This tutorial follows a nanobody, a small single-domain antibody, as its binding face is altered against Archease from a Nitrospirota bacterium. The target sequence, which may be one domain of the protein, is: MEILDVSGDIGLRVTATTKEELFVKAACALFSLITDFETIEPLESREIALSADSSEDLMVAWLNELIYNFDVFGFLCKDVTINKLSQRHIKATVKGETFDEEKHKRGFLIKAATYHNLKLVCEPSFSSLEIILDI
The starting nanobody is: QVQLQESGGGLVQPGGSLRLSCAASGLTSSIYAMSWYRQAPGKERELVATTRSNSTTPQYADSVKGRFTISRDNAKNTVSLQMNSLKPEDTAVYYCNLREYGRDGYEEYWGQGTQVTVSS

Predicted complex (target, then binder):
């Protein structure tokens, strides 16, 4: 994971061997910005199922669903299991816990994942993401 | 300018039903989420129900699961909340919330609210 400074927003660069691993690592990278990732315990499970028109749209939807679940429900993601992943669909089981101010530190306040300078590469043995997060 | 107009509130007896509606106009980008929140006197605003464009499953507060149903009409940019088996504890101002998504970020909009009163 690499953090990029982009005019008052935060850029995220993540690489992986597979597309599935890239979605998992992107989620972990996001929550490493939101709090101290090591303090998150995988105590609760939630199911996420999303559809989009392309893999780029699906990655943006994936990160925004996780941001939304944190903003609205306080859910901190720790472990991700990809059950199905295609160009247009993801089904995942996410494990984590509800944010607790006595346990978890506040990191960046992330409002959204954006399409600005979005770069997604998916090859048989190499996948990478570069994305800007609105703070 | 995006505007949200709620309707359908009113006075109803316990066990009754109401249907709230929220129409969005002035959209410039894709809708990401449409939601209903409520605020009872002296309490903080709380989420009731939410839909997201990419998700097939709406989410609900535990206190309303099985009684309330959120639905969305994309052609009319309208979200509705069917409220069944109403209880006095459901008495609140209900607010429509919209998150609109652009290329460089998002915007959040709130309606003015509609009163729901559940009383004998």
């Amino acid at each position: 994971m690499e953090i990029l400074d982009v005019s008052g927003d935060i850029g995220l660069r993540v690489t992986a061997t597979t597309k599935e691993e890239l979605f998992v690592k992107a989620a972990c990278a996001l929550f490493s910005l939101i709090t101290d990732f090591e303090t998150i315990e995988p105590l609760e499970s939630r199911e996420i199922a999303l559809s989009a028109d392309s893999s780029e749209d699906l990655m943006v939807a994936w990160l925004n669903e996780l941001i939304y679940n944190f903003d609205v429900f306080g859910f901190l993601c720790k472990d991700v299991t990809i059950n199905k992943l295609s160009q247009r669909h993801i089904k995942a089981t996410v494990k984590g816990e509800t944010f607790d101010e006595e346990k978890h530190k506040r990191g960046f306040l992330i409002k959204a994942a954006t399409y600005h300078n979005l770069k997604l590469v998916c090859e048989p043995s190499f996948s990478s993401l570069e994305i800007i997060l609105d703070i | 300018q995006v505007q949200l107009q709620e309707s359908g509130g009113g006075l109803v007896q316990p066990g009754g039903s109401l249907r709230l509606s929220c129409a969005a106009s002035g959209l410039t980008s894709s809708i990401y989420a449409m939601s209903w929140y409520r605020q009872a006197p002296g309490k903080e605003r709380e989420l009731v129900a939410t839909t997201r464009s990419n998700s097939t499953t709406p989410q609900y507060a535990d206190s309303v699961k099985g009684r309330f149903t959120i639905s969305r009409d994309n052609a009319k940019n309208t979200v509705s909340l069917q409220m069944n088996s109403l209880k006095p504890e459901d008495t609140a101002v209900y607010y429509c919330n919209l998150r609109e998504y652009g290329r460089d970020g998002y915007e959040e909009y709130w309606g003015q609210g509609t009163q729901v009163t559940v009383s004998s």

Residues are numbered sequentially along each chain, so antibody numbering schemes do not apply. Every structure and every verdict on binding here is computed; nothing has been measured.

In the starting model, all three binding loops (CDRs) touch the target. Tyr32 and Ser35 of CDR1 reach a target helix, where Ser35 hydrogen-bonds to target Tyr68 and Tyr32 to the backbone of target Asn64 and Glu65. In CDR2, Thr50 also hydrogen-bonds to target Tyr68, Arg52 forms a salt bridge with target Glu65, and Asn54 pairs with the strand at target Ser51. In CDR3, Arg99 forms a salt bridge with target Asp71, while Tyr101 to Tyr106 run along target residues 111 to 116. This design is the first current lead, and each mutant is compared with whichever lead stands at the time.

What happens when a mutant carries two neighboring CDR3 changes, p.Gly105Lys and p.Tyr106His?

Result: Predicted binding is stronger, and both changes carry forward. Residue 105 only grazes target Thr114 and Asp134 before and after, while His106 keeps Tyr106's contact with target Ala112 but loses the one with Lys111. Lysine's positive charge near acidic Asp134 may help, though the two changes are not tested apart.

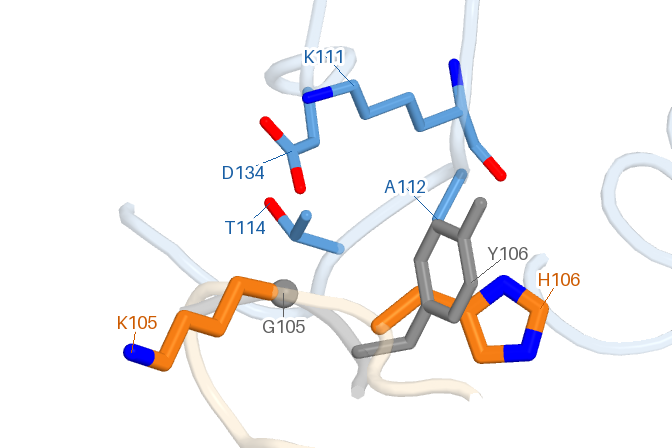
Close-up of p.Gly105Lys and p.Tyr106His near target Lys111, Ala112, Thr114 and Asp134, with the old side chains gray, the new ones orange and the target's residues blue. In every panel, a dashed line is a polar contact in that particular model; the text follows the consensus of the predictions, so the two can differ.

In CDR2, Thr50 sits over the target helix. What does p.Thr50Lys do there?

Result: The change is predicted to be very harmful, and the current lead stays. Thr50 hydrogen-bonds to target Tyr68, but the mutant gives no placement that can be trusted, so its new contacts cannot be read. A likely reason is that a long, charged lysine does not fit where a small, polar threonine does.

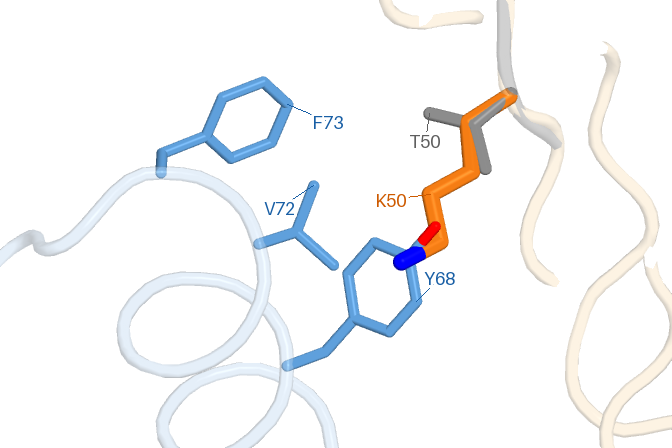
Close-up of p.Thr50Lys, laid onto the earlier design's pose, near target Tyr68, Val72 and Phe73.

Next, CDR1 and CDR3 change together: p.Ala33His and p.Tyr101Glu. How does this mutant compare?

Result: Predicted binding is about the same, so neither change is kept. His33 still rests against target Tyr68 and adds a hydrogen bond to target Glu65. Glu101, however, merely brushes target Asn64 and Tyr68, where Tyr101 had a hydrogen bond and a close contact with Asn64. The whole pose shifts: Tyr32 loses its hold on the backbone of target Asn64 and Glu65, while Leu47, Thr50 and Ser55 pick up contacts. These gains and losses may roughly cancel.

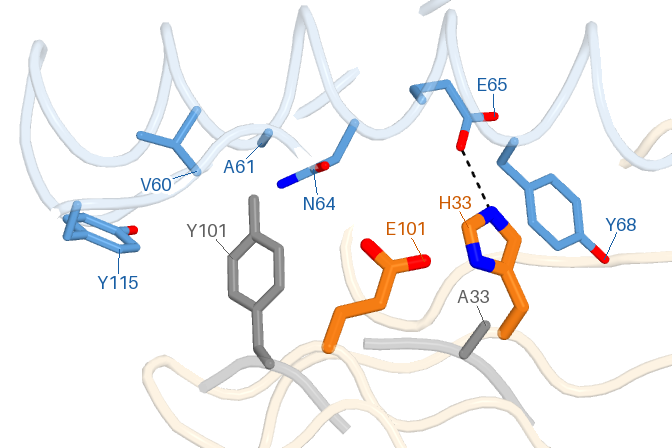
Close-up of p.Ala33His and p.Tyr101Glu near target Val60, Ala61, Asn64, Glu65, Tyr68 and Tyr115.

Thr56 lies at the far end of CDR2, beside a target strand. What follows from p.Thr56Glu?

Result: Predicted binding is stronger, and Glu56 joins the current lead. Thr56 only skims target Ala49; Glu56 lies against it, and the two backbones now hydrogen-bond. The longer side chain probably covers more of Ala49, but the contacts show no role for its negative charge. The gain comes even though Tyr32 loses a hydrogen bond to target Glu65.

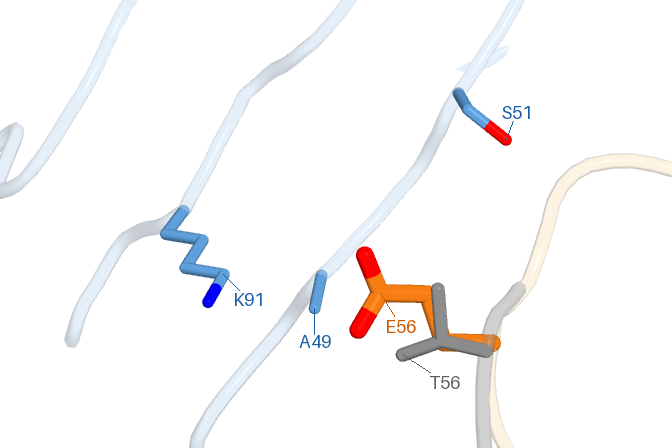
Close-up of p.Thr56Glu near target Ala49, Ser51 and Lys91.

Now consider p.Ser55Met in CDR2 along with p.Lys105Gly in CDR3, which restores the original glycine. Where does this mutant land?

Result: Predicted binding is weaker, and the current lead is unchanged. Met55 settles against target Glu65, which Ser55 only touches lightly, while Gly105 gives up Lys105's closer contact with target Asp134. New contacts from Tyr32, Tyr101 and His106 do not rescue it. Oily methionine may be a poor partner for a charged glutamate, but this pair cannot say which change does the damage.

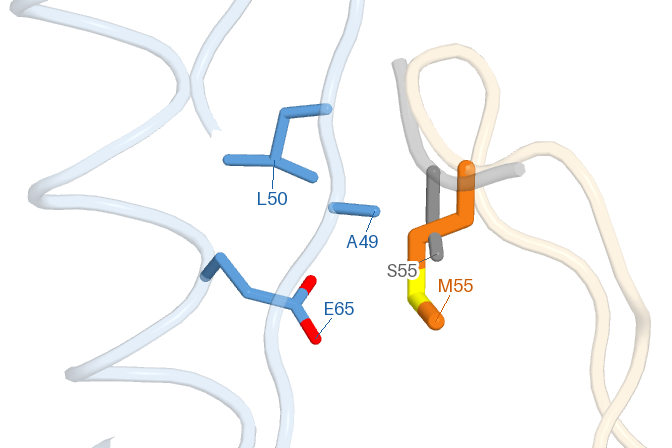
Close-up of p.Ser55Met near target Ala49, Leu50 and Glu65.

Another double mutant joins p.Ser55Ile in CDR2 to p.Arg99Gln in CDR3. What is the prediction?

Result: The pair is predicted to be very harmful, and neither change is kept. Arg99 rests against target Tyr68 and forms a salt bridge with target Asp71; glutamine has no charge with which to replace that bridge. Ser55 makes only light contacts. The mutant's pose is too uncertain to compare contacts, and the blame cannot be divided between the two changes.

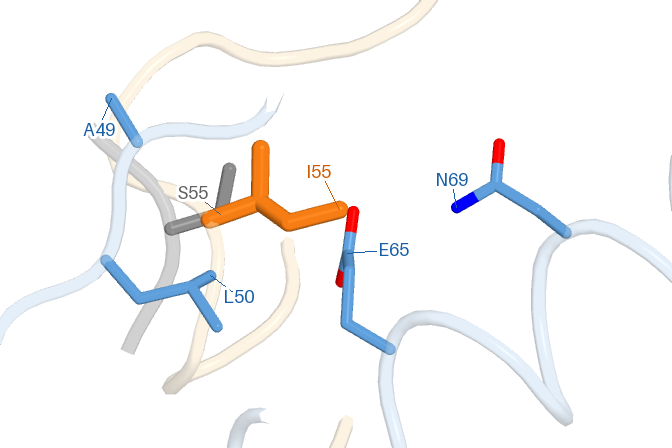
Close-up of p.Ser55Ile, laid onto the earlier design's pose, near target Ala49, Leu50, Glu65 and Asn69.

Two CDR3 positions change next, p.Tyr101Ile and p.His106Gln. Does the mutant gain or lose?

Result: Predicted binding is stronger, and both changes enter the current lead. Tyr101 lies against target Val60, whereas Ile101 lies against target Asn64 and Ala112. Gln106 keeps His106's contact with Ala112, and its backbone now hydrogen-bonds to target Asp134. Compact, nonpolar isoleucine plausibly suits the small Ala112, but the changes are tested only as a pair.

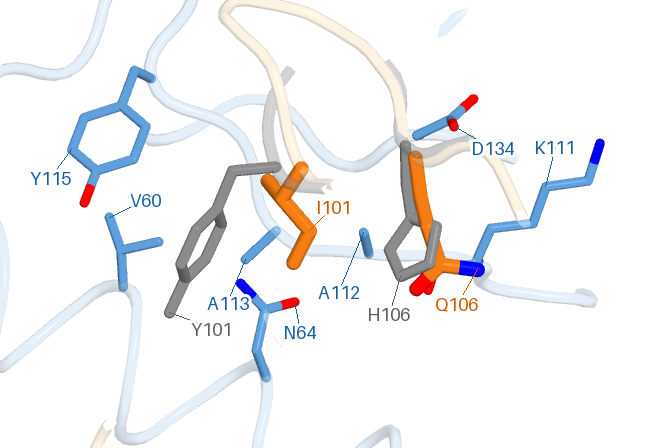
Close-up of p.Tyr101Ile and p.His106Gln near target Val60, Asn64, Lys111, Ala112, Ala113, Tyr115 and Asp134.

Gly102 is close to the tip of CDR3. What does p.Gly102Asp bring?

Result: The change is predicted to be harmless, with binding about level, and it is not adopted. Gly102 has just a faint contact with target Tyr115, and Asp102 has no lasting one. Asp104 also loses its contact with target His116. Position 102 probably contributes little, so there is little to gain or lose.

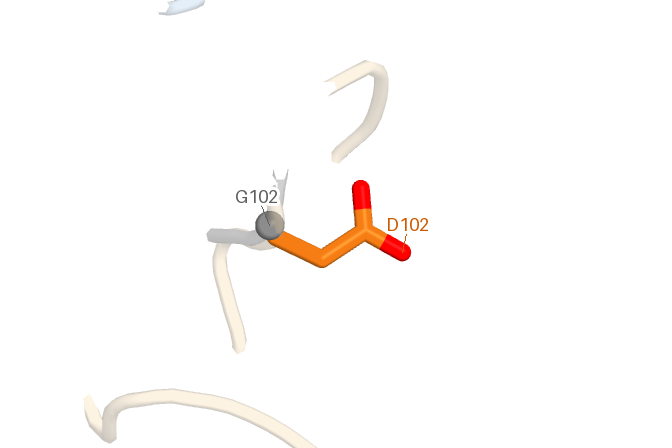
Close-up of p.Gly102Asp, with no target residue close enough to be drawn.

Arg99, at the start of CDR3, is now changed alone. What does p.Arg99Tyr do?

Result: Predicted binding is weaker, and Arg99 stays. Tyr99 still rests against target Tyr68, but the salt bridge with target Asp71 is gone, and a new hydrogen bond from Tyr32 to target Glu65 does not make up for it. The positive charge facing Asp71 is the likely loss.

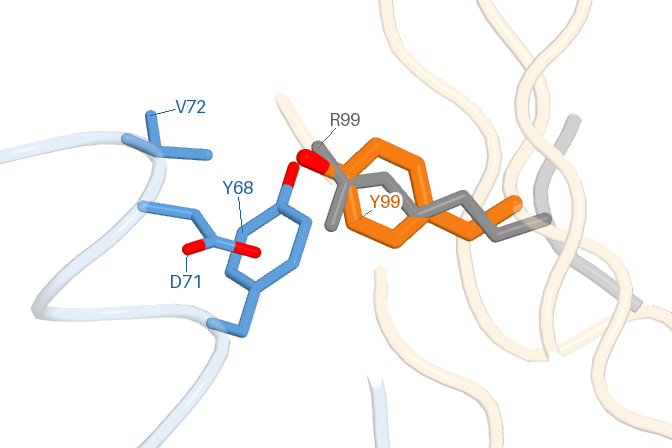
Close-up of p.Arg99Tyr near target Tyr68, Asp71 and Val72.

What if p.Ser55Met is made by itself, in the current lead with Lys105 in place?

Result: It is predicted to be harmful, and Ser55 remains. Met55 makes the same light contacts as Ser55, with target Ala49, Leu50 and Glu65. The losses lie elsewhere: Ala33 and Thr50 no longer rest against target Tyr68, nor Ile101 against target Asn64. The larger side chain may disturb how its neighbors sit.

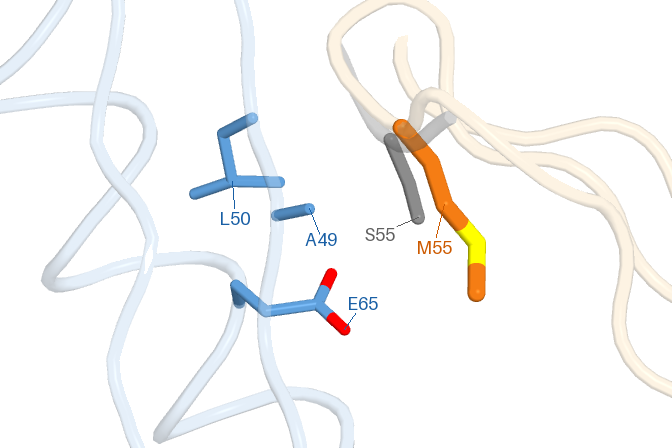
Close-up of p.Ser55Met near target Ala49, Leu50 and Glu65.

The same CDR2 position takes a charged residue in p.Ser55Arg, paired with p.Asp104Ser in CDR3. How does that mutant fare?

Result: Predicted binding is about unchanged, so the current lead stands. Arg55 forms a salt bridge with target Glu65 and lies against target Leu50, while Ser104 keeps Asp104's contact with target His116. The opposite charges suit each other, yet the contacts do not explain why the extra bridge brings no overall gain.

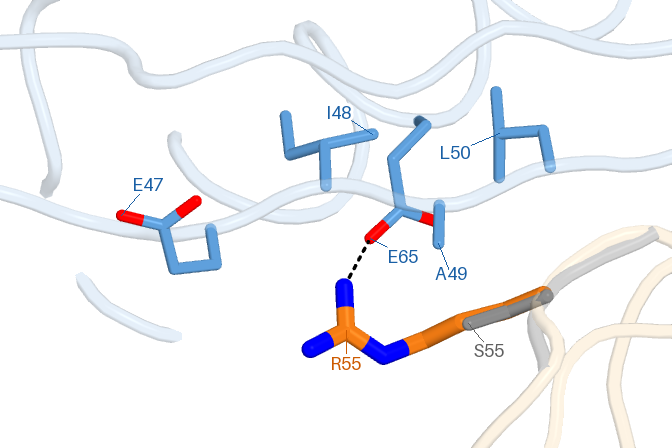
Close-up of p.Ser55Arg near target Glu47, Ile48, Ala49, Leu50 and Glu65.

Asp104 can also be changed alone. What does p.Asp104Leu do?

Result: It is predicted to be harmless, neither better nor worse to any clear degree, and Asp104 is kept. Leu104 rests against target His116 just as Asp104 does. The negative charge therefore seems unnecessary here.

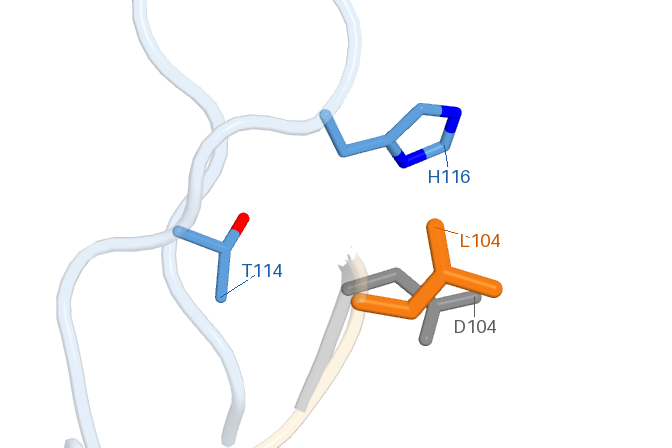
Close-up of p.Asp104Leu near target Thr114 and His116.

Further along CDR3, p.Arg103Tyr is combined with p.Lys105His. What is the effect?

Result: Predicted binding holds about steady, and neither change is taken up. Residue 103 keeps its backbone-to-backbone hydrogen bonds with target Tyr115 and His116, and Tyr103 also lies against both. His105, like Lys105, only grazes target Thr114 and Asp134. Because the backbone provides the main hold at 103, the side chain may matter less.

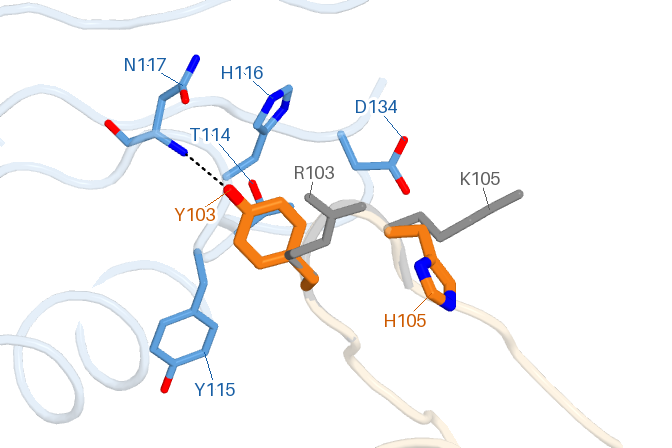
Close-up of p.Arg103Tyr and p.Lys105His near target Thr114, Tyr115, His116, Asn117 and Asp134.

Back in CDR1, what becomes of the interface with p.Tyr32Ile?

Result: Predicted binding is weaker, and Tyr32 stays. Tyr32 hydrogen-bonds to the backbone of target Asn64 and Glu65 and rests against target Asn64 and Tyr68; Ile32 has no lasting contact with the target. Ile101 also loses its contact with Asn64. Isoleucine's side chain cannot hydrogen-bond, which probably accounts for part of the loss.

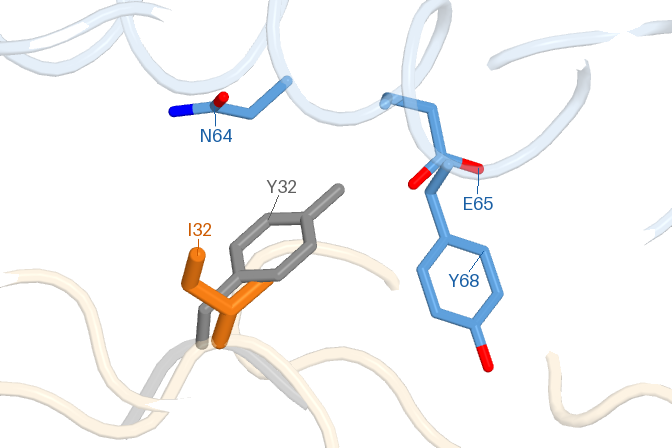
Close-up of p.Tyr32Ile near target Asn64, Glu65 and Tyr68.

Two CDR1 residues become tryptophan in one mutant, p.Tyr32Trp with p.Ser35Trp. Where does this lead?

Result: The pair is predicted to be very harmful, and neither change is kept. Trp32 loses all of Tyr32's steady contacts. Trp35 lies against target Tyr68 and Val72 but gives up Ser35's hydrogen bond to Tyr68, and Ala33, Thr50 and Arg99 lose contacts with that same tyrosine. Two bulky side chains may crowd this surface, though their effects cannot be separated.

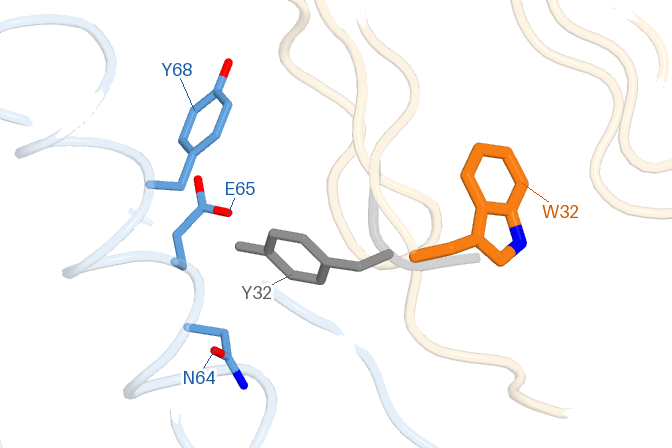
Close-up of p.Tyr32Trp near target Asn64, Glu65 and Tyr68.

The overall best is therefore the lead carrying p.Thr56Glu, p.Tyr101Ile, p.Gly105Lys and p.Tyr106Gln relative to the start. Its predicted binding is much stronger than the starting design's, and its modelled interface is confident. Its sequence is: QVQLQESGGGLVQPGGSLRLSCAASGLTSSIYAMSWYRQAPGKERELVATTRSNSETPQYADSVKGRFTISRDNAKNTVSLQMNSLKPEDTAVYYCNLREIGRDKQEEYWGQGTQVTVSS

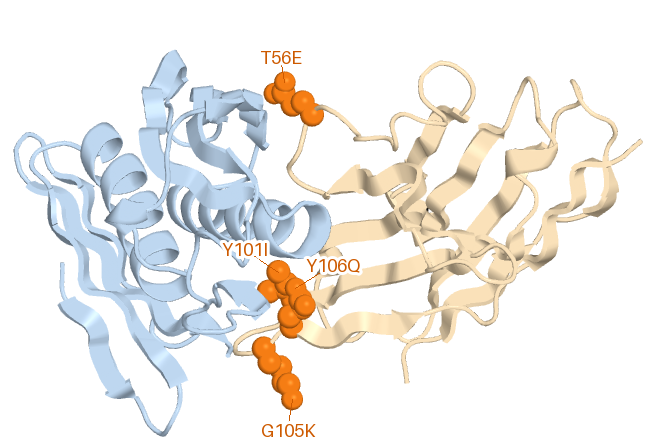
The whole final complex, with the target pale blue, the binder pale orange, and the side chains that differ from the start shown as orange spheres.

What does this target want from a binder? The predictions favor a close, polar fit around target Tyr68. Tyr32 should stay: isoleucine weakens predicted binding, and tryptophan fails in a pair. Small, polar Thr50 is favored over lysine, and small Ser35 looks worth keeping, though it is tested only alongside Trp32. Arg99 suits acidic Asp71, since tyrosine there costs predicted binding. Arg52 appears to serve target Glu65 in the same way, but it is never varied.

Along the target strand at residues 49 to 51, Glu56 is favored over threonine. At position 55, serine is the safe choice: methionine is harmful alone, isoleucine appears only in a failing pair, and arginine is tolerated alongside a second change. In CDR3, the predictions favor Ile101 with Gln106 beside target Ala112, and they lean toward Lys105 near Asp134, although none of these three is proven singly. Positions 102 and 104 look tolerant, and 103 probably is too. The main things to avoid are bulk or misplaced charge around Tyr68, oily side chains at position 55, and the loss of the positive charge facing Asp71.